Biochemist: The target is the CST complex subunit Ten1 from Eurotiales: MNGPLPSTRAFLSDLPALPVNSKVRFLGCVRTYNIQKGHLILEHNYPRQKPPQEPPSVAVDINAVLETITSEELSVGAWVNVLGYVRRIARSDDDSAVSPSHTNPVYVEAVMVFPAGAVALGEYERILQEALGVERRVRRTG

The starting minibinder is: NIIKEMQILVELPGFGKKIFDIIASLVRKQLKGNEKLYKEFERFLKQLEFSYSEDNPEVQKLKKVFEEVKQ

Computed backbone of the complex, before any changes:
């Protein structure tokens, strides 16, 4: 199926901080779809950024799931779940290890993409933030 | 659509065995006999296996409940 390990639930803003090849589940809002590359650009403004700061965003490679994705998941403004793996954008002109770790560009290789349900976004953010805080506490003490 | 209700139940992080028990009850009470939804439920199970692993005891129990319902 998709490997024996559970996925990590994360805000998409946290994805660059995760180890490469981390198995993840996250929510994002479709900002645009790059048909040429088969990449969906998702954003989620949490932690909240005030203008002129742009909302956090991530590229999602959907080429492996094109046969299952519908126009609903590709529509600008749609909220979707992504299940996949964090990949690092390597090479280019900065792959010579000059990139700071907090600016490491990542993308997600999608395994599944499906619409977010009628979930209250504020509740999702609150509960996920609490769950991540508990996980950090357990890891530190255990 | 009952599958969409199940997806809402697992959308939020921080749930536990209670949510799986609710889903199992919905499978027994509302999915049984609704064969048009069986393929959609199988896709939902794959989401759960990815999220919680194939070896997760609650996911395995839910798979068994689905097999019972299909009989």
């Amino acid at each position: 199926m998709n490997g024996p390990l559970p996925s990590t639930r994360a805000f998409l803003s946290d994805l660059p901080a995760l180890p490469v090849n981390s198995k993840v589940r996250f929510l994002g809002c479709v900002r645009t779809y790059n048909i040429q590359k088969g990449h969906l650009i998702l954003e989620h403004n949490y932690p909240r950024q005030k203008p002129p700061q742009e909302p956090p965003s991530v590229a999602v490679d959907i080429n492996a799931v094109l046969e299952t994705i519908t126009s609903e998941e590709l529509s600008v403004g749609a909220w979707v779940n992504v299940l996949g793996y964090v990949r690092r954008i390597a090479r280019s002109d900065d792959d010579s290890a000059v990139s700071p770790s907090h600016t490491n560009p990542v993308y997600v290789e999608a395994v599944m993409v499906f619409p977010a349900g009628a979930v209250a976004l504020g509740e999702y953010e609150r509960i996920l933030q609490e769950a991540l805080g508990v996980e950090r506490r357990v890891r530190r003490t255990g | 659509n009952i599958i969409k209700e199940m997806q809402i139940l697992v959308e939020l992080p921080g749930f536990g065995k209670k949510i799986f028990d609710i889903i199992a009850s919905l499978v027994r009470k509302q999915l049984k006999g609704n064969e048009k939804l069986y393929k959609e439920f199988e896709r939902f199970l794959k989401q759960l296996e990815f999220s919680y692993s194939e070896d997760n005891p609650e996911v395995q129990k839910l798979k068994k409940v689905f097999e019972e319902v299909k009989q």

Structural biologist: All structures and binding outcomes here are computer predictions rather than measurements.

Biochemist: Does the binder gain or lose affinity with the replacement E49L?

Structural biologist: It loses a great deal of predicted affinity. E49, in the binder's third helix, has no stable contact with the target, yet with leucine there the binder cannot be placed reliably. The contacts don't explain why.

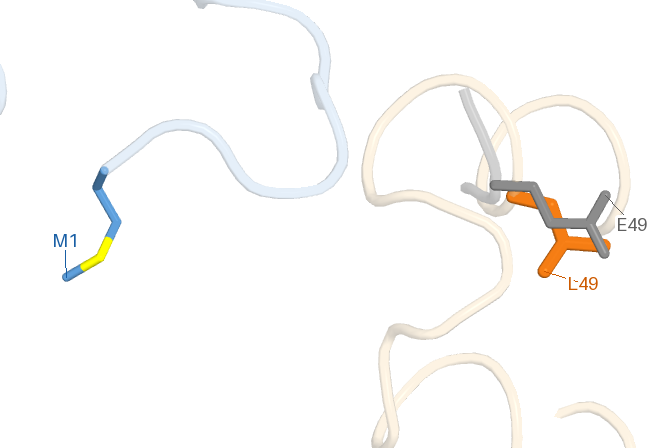
E49L near target M1, with the old side chain in gray, the new in orange and the target in blue. The close-ups each come from a single predicted structure, whose polar contacts are dashed; the description keeps to bonds found in a majority of the models.

Biochemist: Does a design with E11Y and E49D retain, exceed or fall short of the parent sequence's binding?

Structural biologist: It is predicted to fall far short. In the binder's first helix, E11 forms a salt bridge with target R25 and a hydrogen bond with target N81; the variant has no dependable binding mode. Tyrosine's bulk and lack of charge may be responsible, but E49D could also contribute.

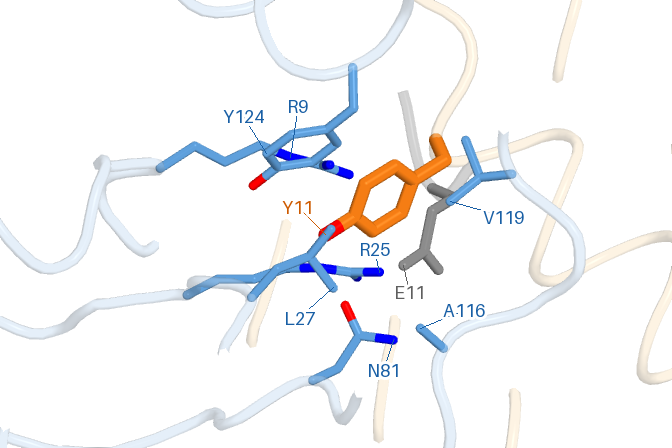
E11Y, overlaid on the parent's pose, with target R9, R25, N81, A116 and V119.

Biochemist: How does F50N look for binding?

Structural biologist: Poor; predicted binding deteriorates sharply. F50, in the third helix, nestles against target K23, L83, G84, Y85 and V111. With asparagine, no convincing complex emerges, probably because a small polar side chain cannot cover that largely nonpolar surface.

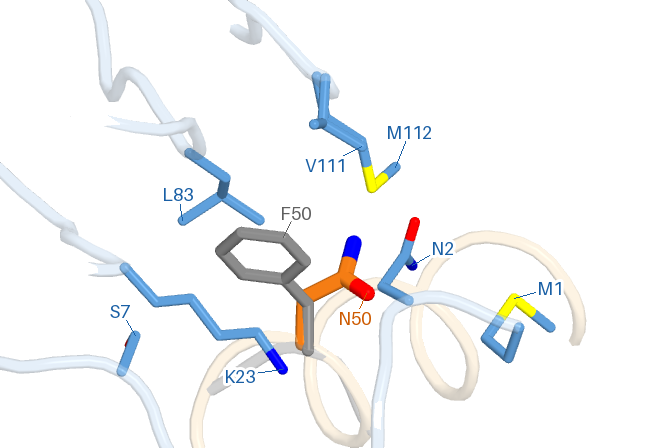
F50N, overlaid on the parent's pose, with target S7, K23, L83 and V111.

Biochemist: Does Q47H hurt or help binding?

Structural biologist: It hurts badly in the prediction. Binder Q47 lies against target L83, M112 and F114, whereas histidine leaves the binder's placement uncertain. Its ring may fit poorly where the slimmer glutamine sits.

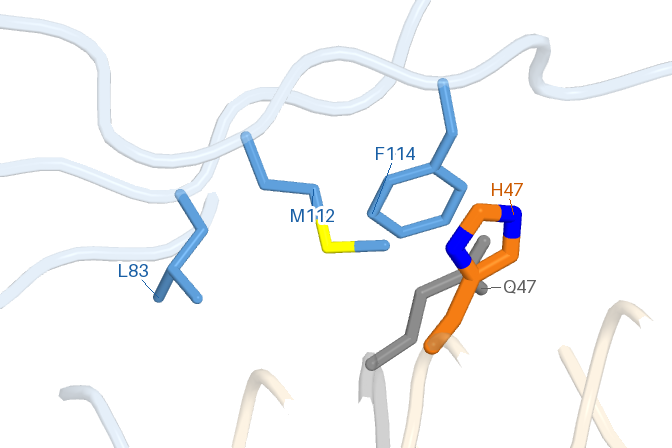
Q47H beside target L83, M112 and F114.

Biochemist: Suppose someone swaps in Q47M. Is that an upgrade?

Structural biologist: No, a large predicted downgrade. Methionine looks a natural partner for the same hydrophobic target residues, yet it yields no reliable complex either. Glutamine's shape or polar tip may matter, though its contacts don't show how.

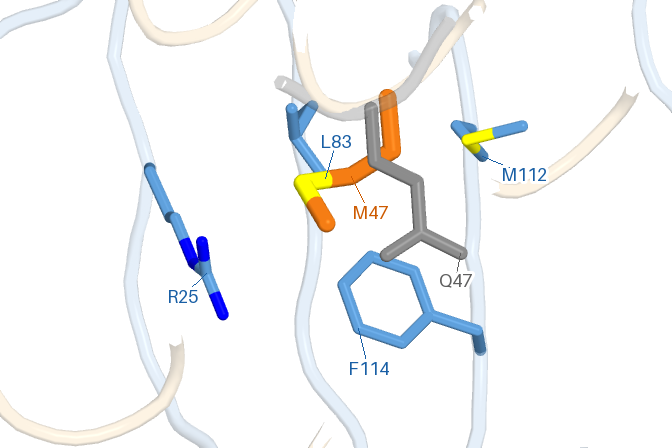
Q47M beside target R25, L83, M112 and F114.

Biochemist: Does R43M gain or lose affinity against the parent sequence?

Structural biologist: It is predicted to lose heavily. R43, in the binder's third helix, rests on target M112, and the variant has no well-defined position. Methionine keeps a long side chain but drops the charge; with no salt bridge to the target at stake, the cause is unclear.

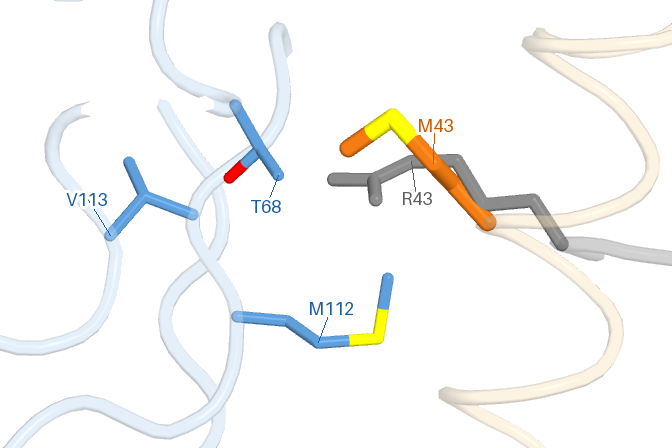
R43M near target T68, M112 and V113.

Biochemist: Does P13G match, exceed or fall short of the parent sequence?

Structural biologist: Its computed binding falls far short. P13, in the loop after the binder's first helix, sits against target R9, Y124, I127 and L128. Glycine gives no trustworthy arrangement, plausibly because it removes the ring's packing surface and loosens the loop.

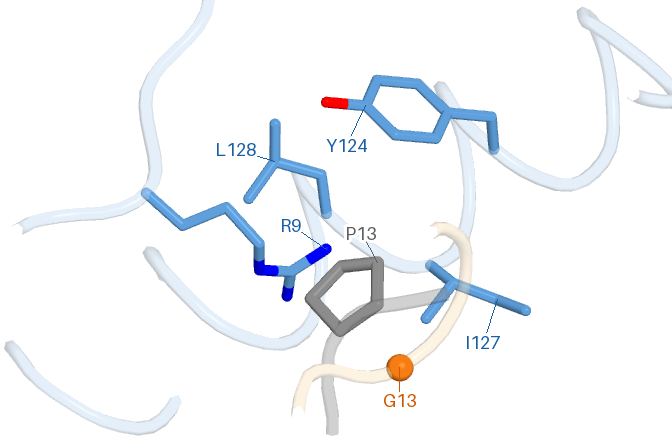
P13G with target R9, Y124, I127 and L128.

Biochemist: How do K46G and Y52R look together?

Structural biologist: Poor, with much weaker predicted binding. Binder K46 only grazes target N2 and M112, while Y52 hydrogen-bonds to target R9. The variant cannot be placed with confidence. Glycine may destabilize the helix and arginine may repel R9, but this design cannot separate those effects.

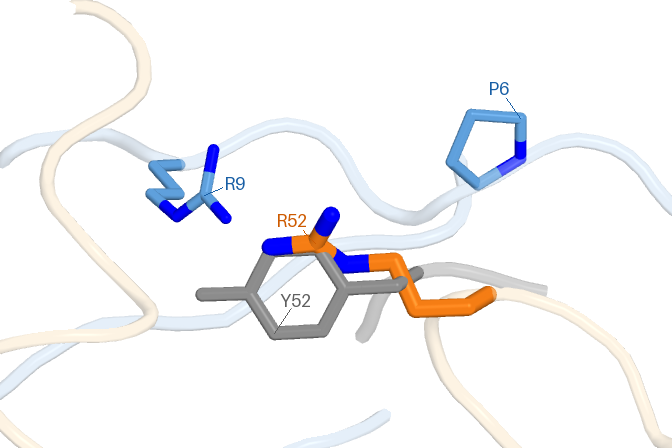
Y52R beside target P6 and R9.

Biochemist: Does Y52G on its own help or hurt?

Structural biologist: It hurts predicted binding severely. Glycine removes the side chain that meets target R9, and no clear binding mode remains. That suggests the tyrosine itself is valuable, quite apart from any repulsion arginine introduces.

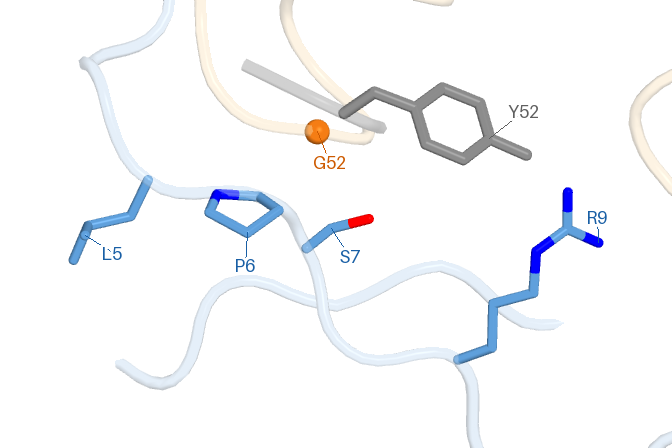
Y52G, overlaid on the parent's pose, with target L5, P6, S7 and R9.

Biochemist: Would E49K be an upgrade?

Structural biologist: No, a steep downgrade in the prediction. Like leucine, lysine leaves the complex uncertain, although binder E49 has no lasting target partner. The negative charge might support the binder's fold or its overall electrostatics, but that is only an inference.

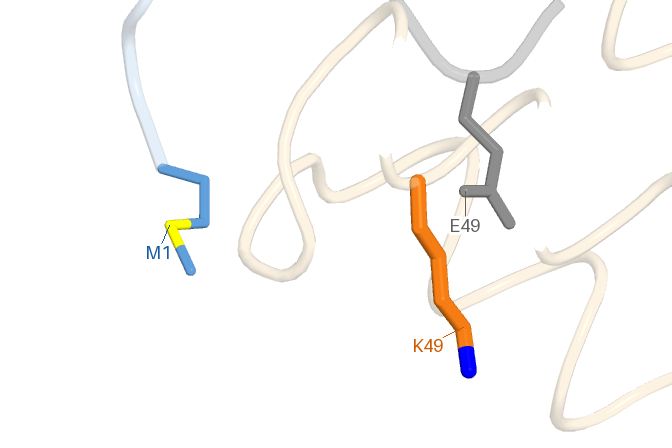
E49K near target M1.

Biochemist: Does the K36E design gain or lose affinity?

Structural biologist: Neither; predicted affinity is roughly conserved. At this position in the third helix, neither lysine nor glutamate engages the target consistently, which may be why charge reversal is tolerated. The replacement is not carried forward.

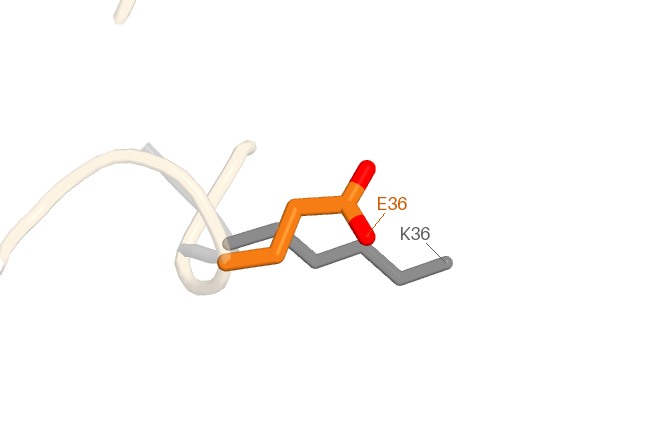
K36E, with no target residue close enough to be drawn.

Biochemist: Does V10W retain, exceed or fall short of the parent sequence's binding?

Structural biologist: It falls far short, as modelled. Binder V10 hydrogen-bonds to target R9 through its backbone. Tryptophan could in principle do the same, yet no credible complex results, so its large ring may crowd the interface or the binder's own helices.

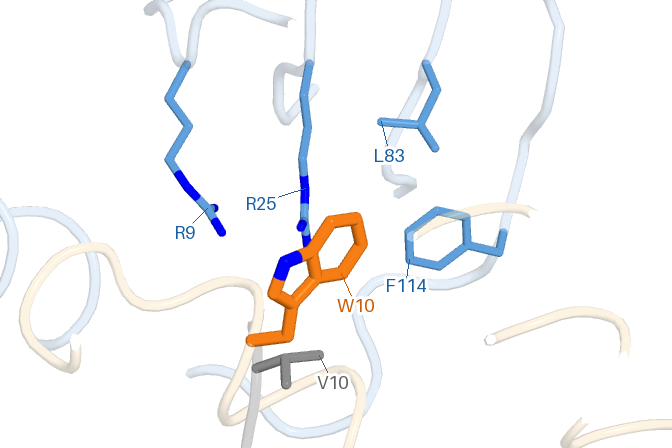
V10W with target R9, R25, L83 and F114.

Biochemist: How does S51I look for binding?

Structural biologist: Unremarkable, with predicted binding about unchanged. Binder S51 pairs backbone to backbone with target S7 and hydrogen-bonds to target R25. Isoleucine keeps the pairing and trades the R25 bond for packing against target R25 and L83. Among other shifts, binder E11 loses its salt bridge but gains a hydrogen bond to the target's G117 backbone. The changes seem to cancel, and the parent sequence stays.

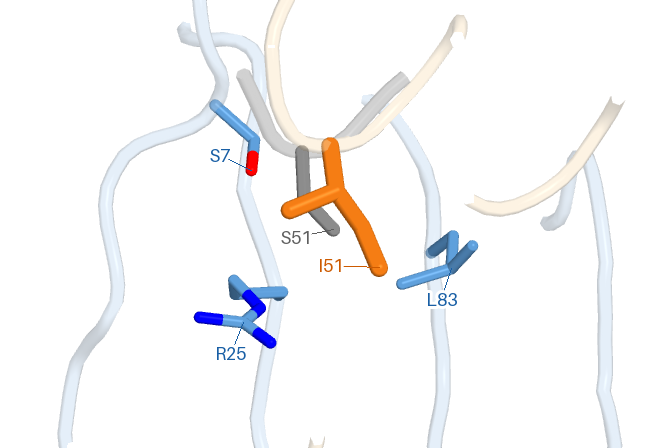
S51I beside target S7, R25 and L83.

Biochemist: Do E11R and R43L together hurt or help?

Structural biologist: They hurt predicted binding greatly. The design has no reliable placement. Arginine puts a positive charge where E11 pairs with target R25, and leucine shortens the side chain that reaches target M112. Either could be responsible.

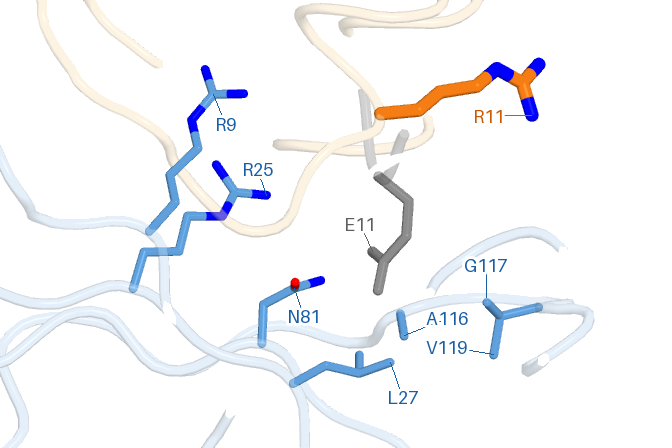
E11R with target R9, R25, N81, A116 and V119.

Biochemist: Suppose someone swaps in I8A and D55N. Is that an upgrade?

Structural biologist: Yes, a large predicted upgrade, and this becomes the parent sequence. I8, in the first helix, only brushes target G117 and A118, and alanine makes no steady contact. In the loop after the third helix, N55 settles against target P4, which D55 hardly reaches. Binder E11 also gains a hydrogen bond to the target's G117 backbone. Less bulk may let the first helix seat better, and a neutral amide may suit proline better than a charge does, but neither replacement can be credited alone.

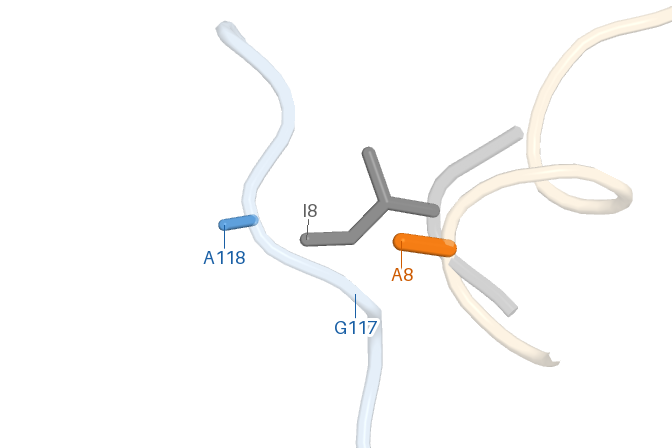
I8A near target G117 and A118.

Biochemist: Does S51T gain or lose affinity compared with that new parent sequence?

Structural biologist: It gains substantial predicted affinity and is carried forward. Threonine keeps the backbone pairing with target S7 and the hydrogen bond to target R25, and adds packing against R25. Binder F50 gains a backbone hydrogen bond to target S7, although E11 loses its salt bridge. Serine offers a hydroxyl and isoleucine offers packing; threonine probably benefits from supplying both.

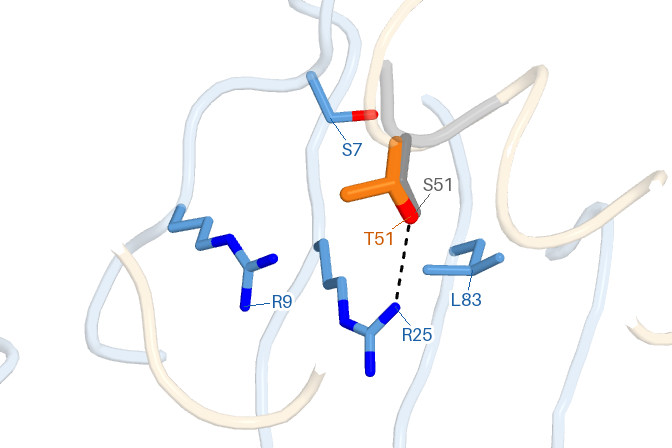
S51T with target S7, R9, R25 and L83.

Biochemist: Does P13I retain, exceed or fall short of that binding?

Structural biologist: It is predicted to fall far short. Proline now lies against target R9, I127, L128 and A131, while isoleucine holds no steady contact. Its neighbors suffer too: binder V10 and E11 lose hydrogen bonds to target R9 and G117, respectively, and L12 leaves target V119. Together with P13G, this suggests that proline's ring shapes the loop.

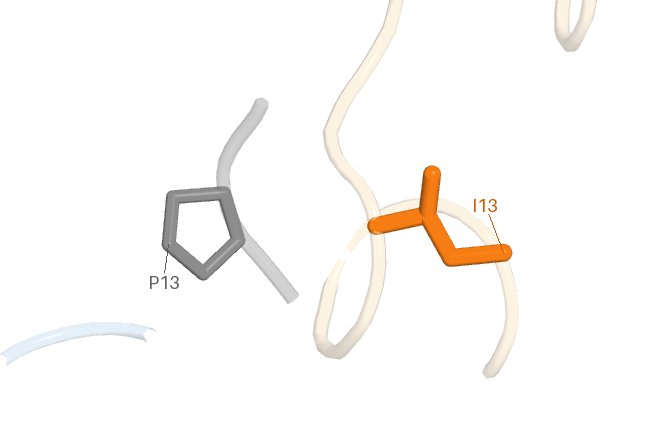
P13I, with the parent binder overlaid on the new pose and no target residue close enough to be drawn.

Biochemist: How do K46F and F50Y look for binding?

Structural biologist: Poor; computed binding drops steeply. F46 keeps lysine's contact with target M112 and adds V111. Y50 occupies the same site as phenylalanine, gaining a hydrogen bond to the target's G84 backbone but losing the backbone bond to target K23. Burying a hydroxyl may be costly, but the contacts don't clearly explain the drop or single out either replacement.

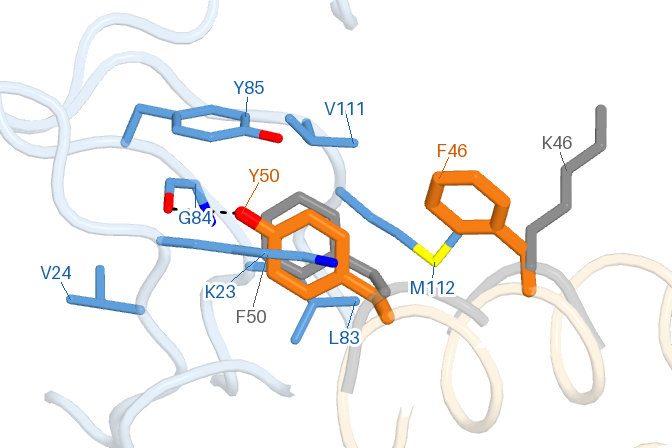
F50Y and K46F with target K23, L83, G84, Y85, V111 and M112.

Biochemist: Does combining E11M with Q47I help or hurt?

Structural biologist: It hurts considerably in the prediction. Methionine lies against target R25, N81 and F114 but lacks E11's hydrogen bonds to target R9, N81 and G117, and binder L12 loses touch with target V119. I47 keeps glutamine's packing partners. The lost bonds are a plausible cause, though the other replacements at 47 also fare badly, so isoleucine may share the blame.

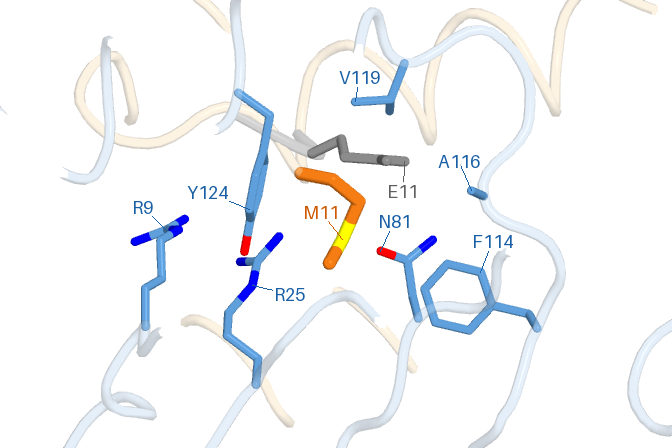
E11M with target R9, R25, N81, F114 and V119.

Biochemist: Which design ranks highest overall?

Structural biologist: The one carrying I8A, S51T and D55N, predicted to bind far better than the start, with a confidently modelled interface: NIIKEMQALVELPGFGKKIFDIIASLVRKQLKGNEKLYKEFERFLKQLEFTYSENNPEVQKLKKVFEEVKQ

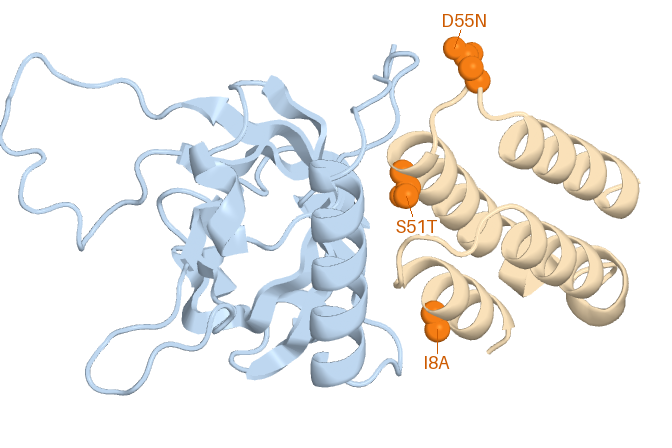
The final complex, with the target in pale blue, the binder in pale orange and the side chains of A8, T51 and N55 as orange spheres.

Biochemist: What does this target want from a binder?

Structural biologist: The predictions favor two gripping regions. One spans binder positions 10 to 13: a compact valine whose backbone bonds to target R9, a glutamate that hydrogen-bonds to target N81 and G117, and then leucine and proline against the hydrophobic face of the target helix around I127.

The other runs along the third helix into the following loop. Binder R43 and K46 rest on target M112, and Q47 covers target L83, M112 and F114. Position 50 favors phenylalanine against target K23, L83, Y85 and V111, and position 51 favors threonine, with both a hydroxyl and a methyl for target R25. Binder Y52 bonds to target R9, and S53 to the target's P4 backbone. A small residue at 8 and a neutral amide at 55 are favored as a pair.

The predictions argue against replacing binder P13, putting a bulky ring at 10, or stripping the aromatic rings from 50 and 52. They also favor keeping E49, despite its lack of steady contacts, and E11, though that evidence comes only from paired replacements. Even beside the target's hydrophobic residues, avoid assuming that a greasier side chain fits better: the predictions prefer arginine at 43 and glutamine at 47 to methionine.